# Recognition of a clostridial nucleotidyltransferase domain by a helical minibinder

The target is a polymerase beta nucleotidyltransferase domain-containing protein from Clostridia, possibly represented here by a single domain.

Target sequence: MKNRPVSQEYLENLRRAWQERARRKKEDMEKLRREALLKASAAAAHLKAKYGAAAVYLFGSLAGGGHFCKSSDIDLLVEGFPPEKSYWRMLVELEEITSPLEVSVVLAEDAVPGLREKARKEGILL

Starting binder, 66 residues: NRWRREYFRALFERARRAVYEKEEAESPKRIALILLRRLEEALRSGGSSREIRPIIRALARLLADV

A model of the two together, with the target as the first chain:
Amino acid sequence: MKNRPVSQEYLENLRRAWQERARRKKEDMEKLRREALLKASAAAAHLKAKYGAAAVYLFGSLAGGGHFCKSSDIDLLVEGFPPEKSYWRMLVELEEITSPLEVSVVLAEDAVPGLREKARKEGILL
Amino acid sequence: NRWRREYFRALFERARRAVYEKEEAESPKRIALILLRRLEEALRSGGSSREIRPIIRALARLLADV
């Protein structure tokens, strides 16, 4: 006689374990996203306070409200960055603020056509 | 990502300007030029963000130092 109930119970236990792992993974990703948003806000505050940036928009995957993964970047569009200030010193400072997350700092004058409009319409003003 | 490749290209152009407009000590300038060449080649060959970001990070640290 085959032990069908034990085989079914084993499969159900595997499914429950997989569901619990999936749940924990989702919770970890949401925590990572919240931490990334805090870091993006800190980076924007730094840009405004030290560099006088007129506006800082978060765009990309972090702004889209979807799942955020470990390799996701903090993508910022910056309006009003003064040309006399060092972009490179600013970038080093922002990398320290957002570490270990990567950051992309797009100045409005460097943005491809349409990116500024998309960031203003669909992004998060920080 | 089209915007990301253009972003890296814009950073290349900014770095190139900074290197050629600054009078640096010979050793830091030589290192920056090597990094610029590596960045340009990575962009030309369709390099990934994984290949490009370390080069940009090294350039940023060199160019941030006055």
């Amino acid at each position: 006689m085959k032990n069908r109930p034990v085989s079914q119970e084993y499969l159900e236990n595997l499914r429950r374990a997989w569901q619990e792992r999936a749940r924990r993974k989702k919770e970890d990703m949401e925590k990572l996203r919240r931490e990334a948003l805090l870091k993006a806000s800190a980076a924007a505050a730094h840009l405004k306070a030290k560099y006088g940036a007129a506006a800082v928009y978060l765009f990309g995957s972090l702004a889209g409200g979807g799942h955020f993964c470990k390799s996701s970047d903090i993508d910022l569009l910056v309006e009003g960055f003064p040309p006399e200030k060092s972009y490179w010193r600013m970038l080093v400072e922002l990398e320290e603020i957002t570490s270990p997350l990567e950051v992309s700092v797009v100045l409005a004058e460097d943005a491809v056509p349409g990116l500024r409009e998309k960031a203003r319409k669909e992004g998060i003003l920080l | 990502n089209r915007w990301r490749r253009e972003y890296f290209r814009a950073l290349f152009e900014r770095a190139r300007r900074a290197v050629y407009e600054k009078e640096e000590a010979e050793s830091p300038k030589r290192i920056a030029l090597i990094l610029l060449r590596r960045l340009e080649e990575a962009l030309r060959s369709g390099g990934s963000s994984r290949e490009i970001r370390p080069i940009i990070r090294a350039l940023a640290r060199l160019l941030a130092d006055v």

The target's site combines a helix bearing Y87, W88 and R89, a strand running from V103 to V106, and acidic residues including D73, D75, E102, E109 and D110. The binder meets it with helices 1 and 3.

All structures and binding effects described here are predicted by a model, not observed in experiments. Each variant carries mutations in the binder and is compared with the reference, the best design up to that point.

## 1. A to V at position 60

Binder A60, in helix 3, rests against target W88. The variant is a poorer predicted binder. Valine also reaches target L91, but binder W3 loses target D75, S104 and V106, suggesting that the added bulk shifts the docking.

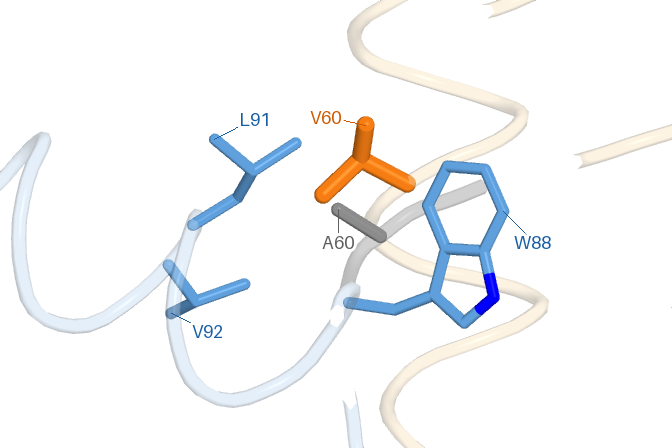
A (gray) to V (orange) at position 60, with target W88, L91 and V92 in blue. Throughout, dashed lines are the polar contacts of just the one model drawn; a bond that most other predictions lack is treated as absent in the text.

## 2. A to L at position 64

Binder A64 touches target W88 and R89, and its backbone hydrogen-bonds to R89. Leucine is expected to enhance affinity and enters the reference. It lies against target R89 and V92, while the backbone bond moves to target S86. Covering more nonpolar surface probably helps.

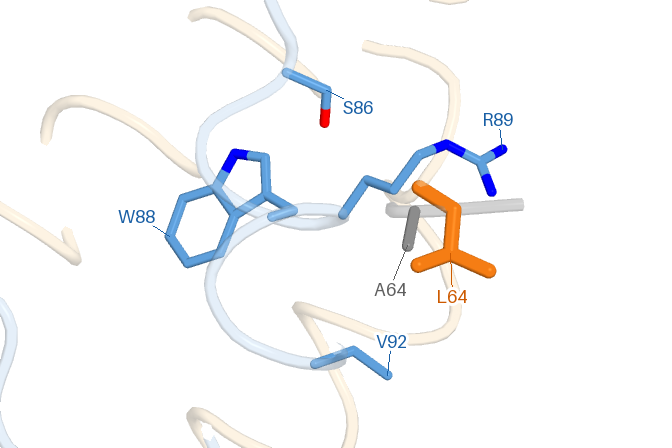
A to L at position 64, with target S86, W88, R89 and V92.

## 3. R to K at position 57

In helix 3, R57 forms salt bridges with target E95 and E102. Lysine is predicted to be tolerated, without a gain, so the reference stands. It still bridges to E102 and touches E95, so retaining the positive charge may suffice.

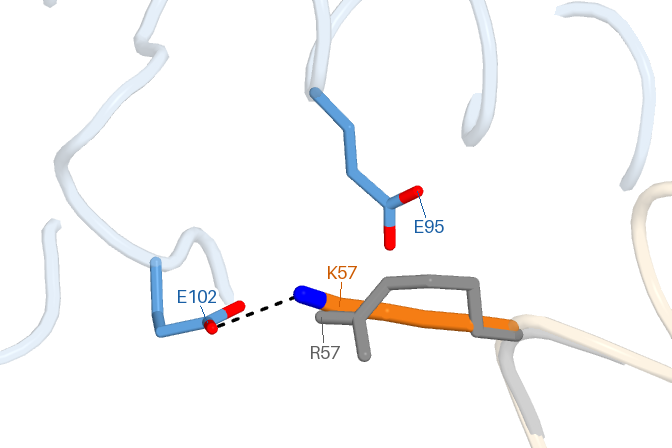
R to K at position 57, with target E95 and E102.

## 4. R to H at position 14, R to Y at position 53

Binder R14 lies against target W88 and pairs with E109 and D110. Binder R53 pairs with target D73, touches E102, and hydrogen-bonds to S104 and the V103 backbone. By the model, this variant is far less likely to bind. Hydrogen bonds to target D110 and D73 replace the salt bridges, and binder Y7 loses its hydrogen bonds. Lost charge pairing is a plausible cause, though neither mutation is isolated.

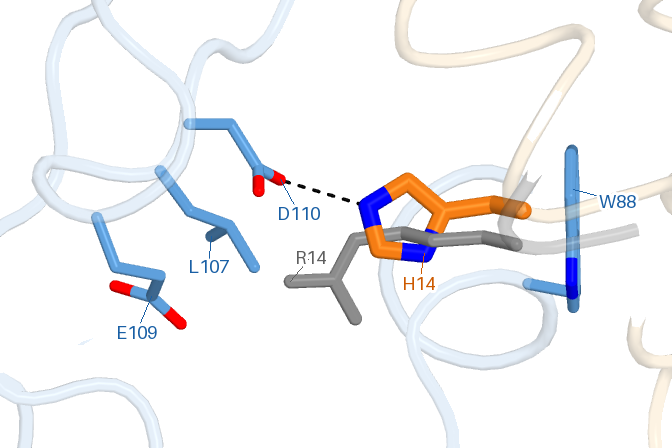
R to H at position 14, with target W88, E109 and D110.

## 5. R to V at position 53, L to K at position 63

Binder R53 links target D73 to the strand, while binder L63 contacts target W88. The pair is predicted to be severely damaging, and no reliable bound arrangement emerges. Removing a polar network and placing charge beside an aromatic ring could both contribute.

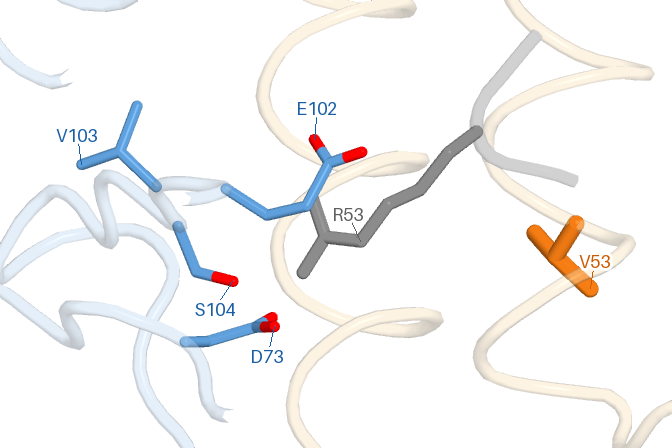
R to V at position 53, overlaid on the earlier pose, with target D73, E102, V103 and S104.

## 6. R to M at position 53

Here binder R53, the partner of target D73, V103 and S104, changes alone. Methionine is expected to reduce affinity. It only grazes target E95 and E102, suggesting that a long side chain cannot substitute for arginine's charge and hydrogen-bond donors.

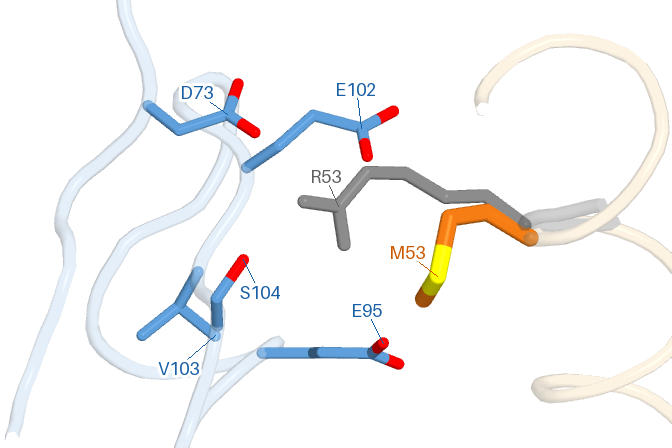
R to M at position 53, with target D73, E95, E102 and S104.

## 7. E to S at position 6, S to T at position 45

Binder E6 touches target V112, whereas S45, in binder helix 2, has no lasting target contact. The result is a better predicted binder, and both mutations carry forward. Serine brushes target D110 and V112, and threonine stays off the interface. Removing negative charge near D110 may help, but the two effects cannot be separated.

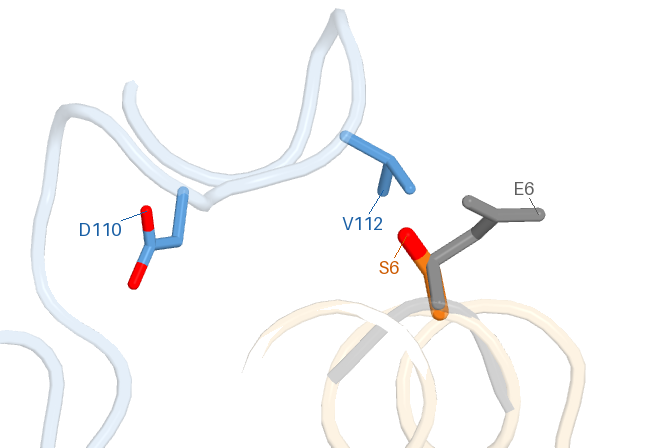
E to S at position 6, with target D110 and V112.

## 8. R to E at position 9, L to I at position 63

Binder R9 has no regular target partner, and binder L63 meets target W88. A large reduction in affinity is expected. Glutamate remains unengaged and isoleucine still touches W88, but two nearby links disappear: the hydrogen bond from binder L64 to target S86, and the reference's salt bridge from binder D65 to target R89. Isoleucine's branching near the backbone may displace the helix end, and the charge reversal may also matter.

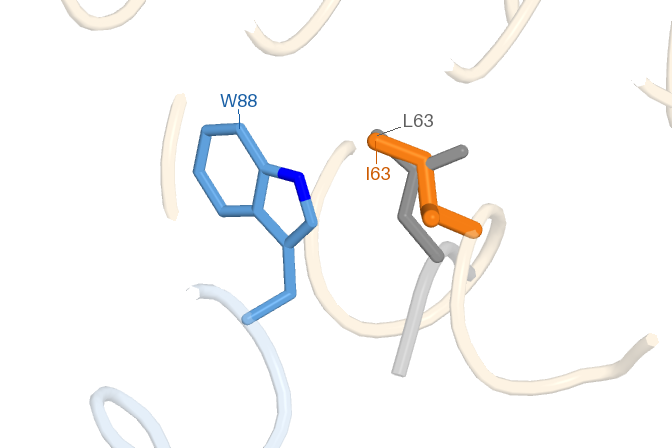
L to I at position 63, with target W88.

## 9. R to K at position 50

R50, in binder helix 3, just reaches target S71. Predicted binding is essentially unchanged, and the reference is kept. Lysine makes no persistent contact, so that glancing interaction seems dispensable.

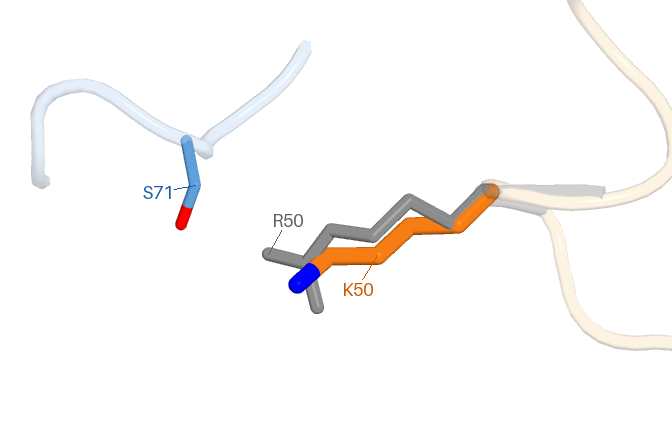
R to K at position 50, with target S71.

## 10. L to Y at position 11

L11, in binder helix 1, nestles against target Y87 and W88. Tyrosine makes a much poorer predicted binder. It adds contact with target L91 and a hydrogen bond to the V105 backbone, yet binder W3 leaves target D75, S104 and V106. The larger ring probably forces helix 1 to sit differently.

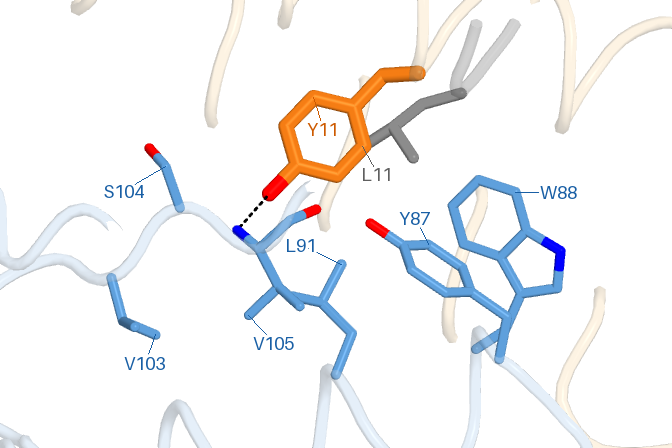
L to Y at position 11, with target Y87, W88, L91 and V105.

## 11. R to K at position 4, R to N at position 57

Binder R4 pairs with target D73 and D75 and hydrogen-bonds to S104; binder R57 pairs with target E95 and E102. Together the mutations are predicted to be damaging. Lysine keeps both bridges but loses the hydrogen bond, while the short, neutral asparagine scarcely reaches E95. Either loss could be responsible.

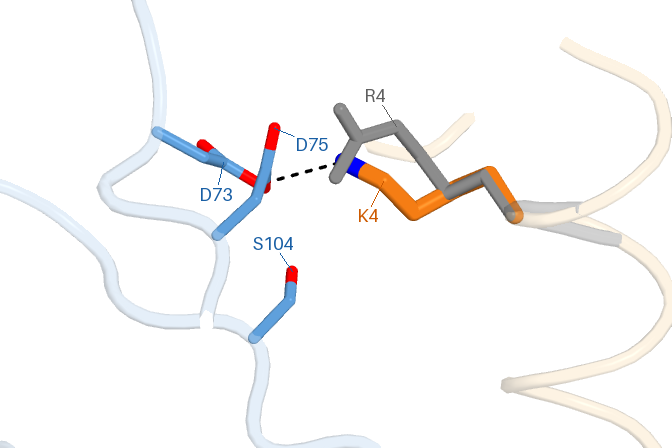
R to K at position 4, with target D73, D75 and S104.

## 12. R to K at position 4

Binder R4, which engages target D73, D75 and S104, now changes alone. By the model, the variant is about as likely to bind as the reference, which stays. Both salt bridges survive without the S104 bond, pointing to asparagine as the likely liability in variant 11.

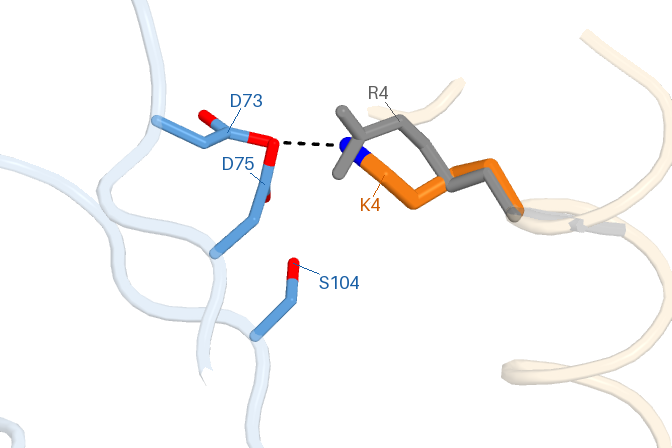
R to K at position 4, beside target D73, D75 and S104.

## 13. S to D at position 49, L to I at position 63

Binder S49 lacks a stable target contact, and binder L63 leans on target W88. This combination is expected to reduce affinity. Aspartate approaches the like charge of target D73, and the links to target S86 and R89 vanish as in variant 8. That repetition implicates isoleucine in the local disturbance, though repulsion may add to the cost.

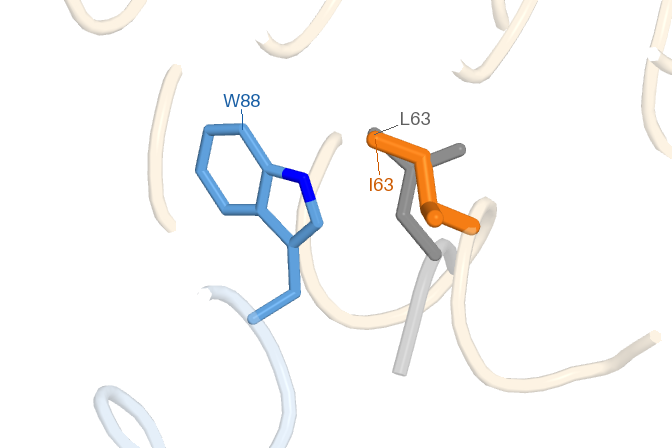
L to I at position 63, beside target W88.

## 14. L to P at position 11, R to S at position 14

Both binder residues contact target W88; L11 also meets target Y87, and R14 target E109 and D110. The model finds binding far less likely and gives no dependable pose. Proline may distort helix 1, while serine cannot supply the salt bridges.

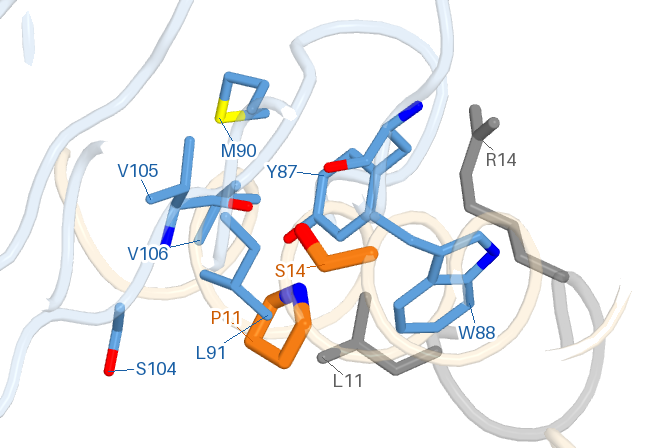
L to P at position 11 and R to S at position 14, overlaid on the earlier pose, with target Y87, W88 and L91.

## 15. I to V at position 56, D to W at position 65

Binder I56 lightly touches target W88 and L91, and D65, in the binder's terminal loop, pairs with target R89. The mutations are predicted to be highly damaging. Valine keeps the light contacts, but tryptophan finds no steady partner, and binder L64 loses its bond to target S86. The lost polar links are a likely cause, although valine may contribute.

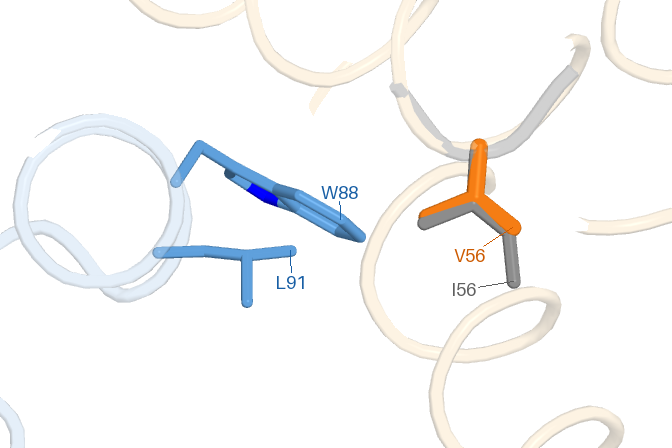
I to V at position 56, with target W88 and L91.

## 16. R to K at position 4, L to K at position 64

Binder R4 engages target D73, D75 and S104, while binder L64 covers target R89 and V92 and bonds to S86. This variant is a poorer predicted binder. K4 retains only target D73. K64 keeps the packing, with its backbone bond moving to target R89. Since K4 alone is tolerated, positive charge beside R89 is the likelier problem.

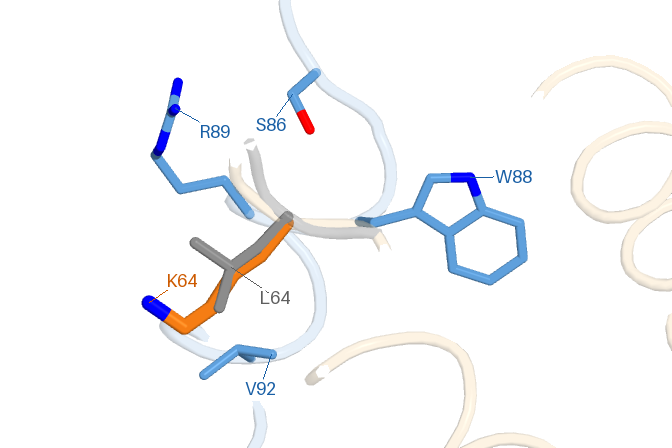
L to K at position 64, with target S86, R89 and V92.

## 17. R to Y at position 14, R to L at position 50

Binder R14 spans target W88, E109 and D110, whereas binder R50 skims target S71. Affinity is expected to fall sharply, and the model cannot place the binder with confidence. Loss of the R14 salt bridges would fit variants 4 and 14, but that position never changes alone.

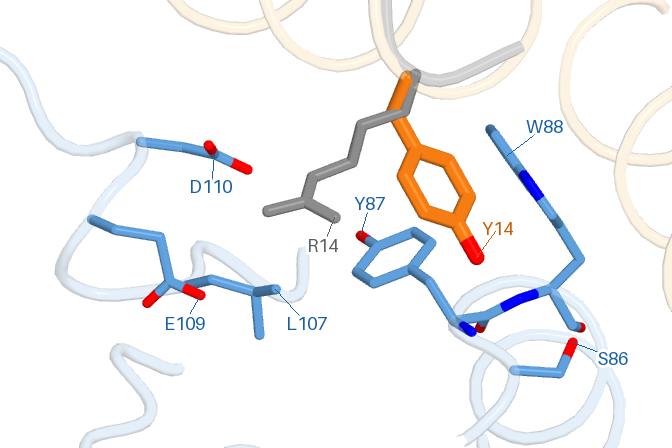
R to Y at position 14, overlaid on the earlier pose, with target W88, E109 and D110.

## 18. A to D at position 18

A18, in binder helix 1, makes marginal contact with target W88. Aspartate is predicted to be damaging. It gains a hydrogen bond to W88, but binder R14 loses its bridge to target E109. The new carboxylate, one helical turn from R14, may compete for that arginine.

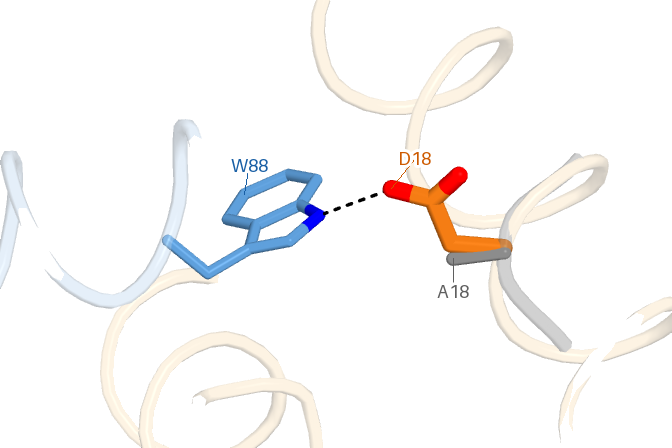
A to D at position 18, with target W88.

## The resulting design and the target's preferences

Variant 7 is the best overall and a better predicted binder than the start, with a confidently modelled interface. It carries E to S at position 6, S to T at position 45 and A to L at position 64.

Final sequence: NRWRRSYFRALFERARRAVYEKEEAESPKRIALILLRRLEEALRTGGSSREIRPIIRALARLLLDV

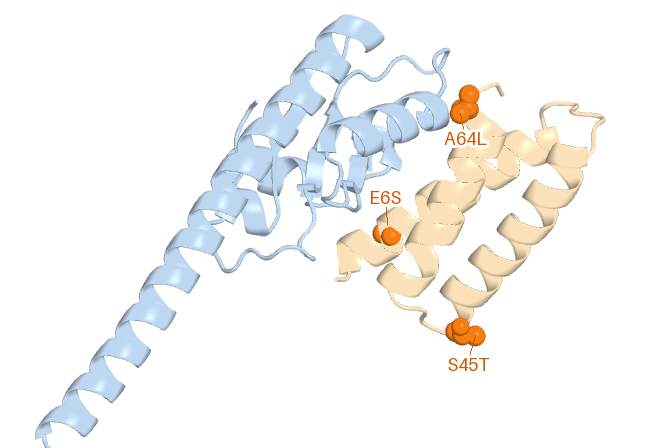
The final complex, with the target pale blue, the binder pale orange and side chains that differ from the start as orange spheres.

The predictions favor positive side chains facing the target's acids. Arginine is preferred at binder position 53 and probably at 14, while lysine serves at either 4 or 57. Binder W3 and Y7 cover the target strand, though neither is varied.

Around target W88, the favored binder residues are nonpolar and closely fitted: L11, A18, A60 and probably L63. Extra nonpolar bulk is favored at position 64, against target R89 and V92, with binder D65 supplying a neighboring salt bridge. Serine at position 6 is supported only together with threonine at 45.

The predictions argue against enlarging positions 11 and 60, neutralizing the salt-bridging arginines or placing aspartate at 18. Paired mutations also caution against an acid at 49, isoleucine at 63, lysine at 64 and tryptophan at 65. A new contact is worth judging by the existing ones it displaces.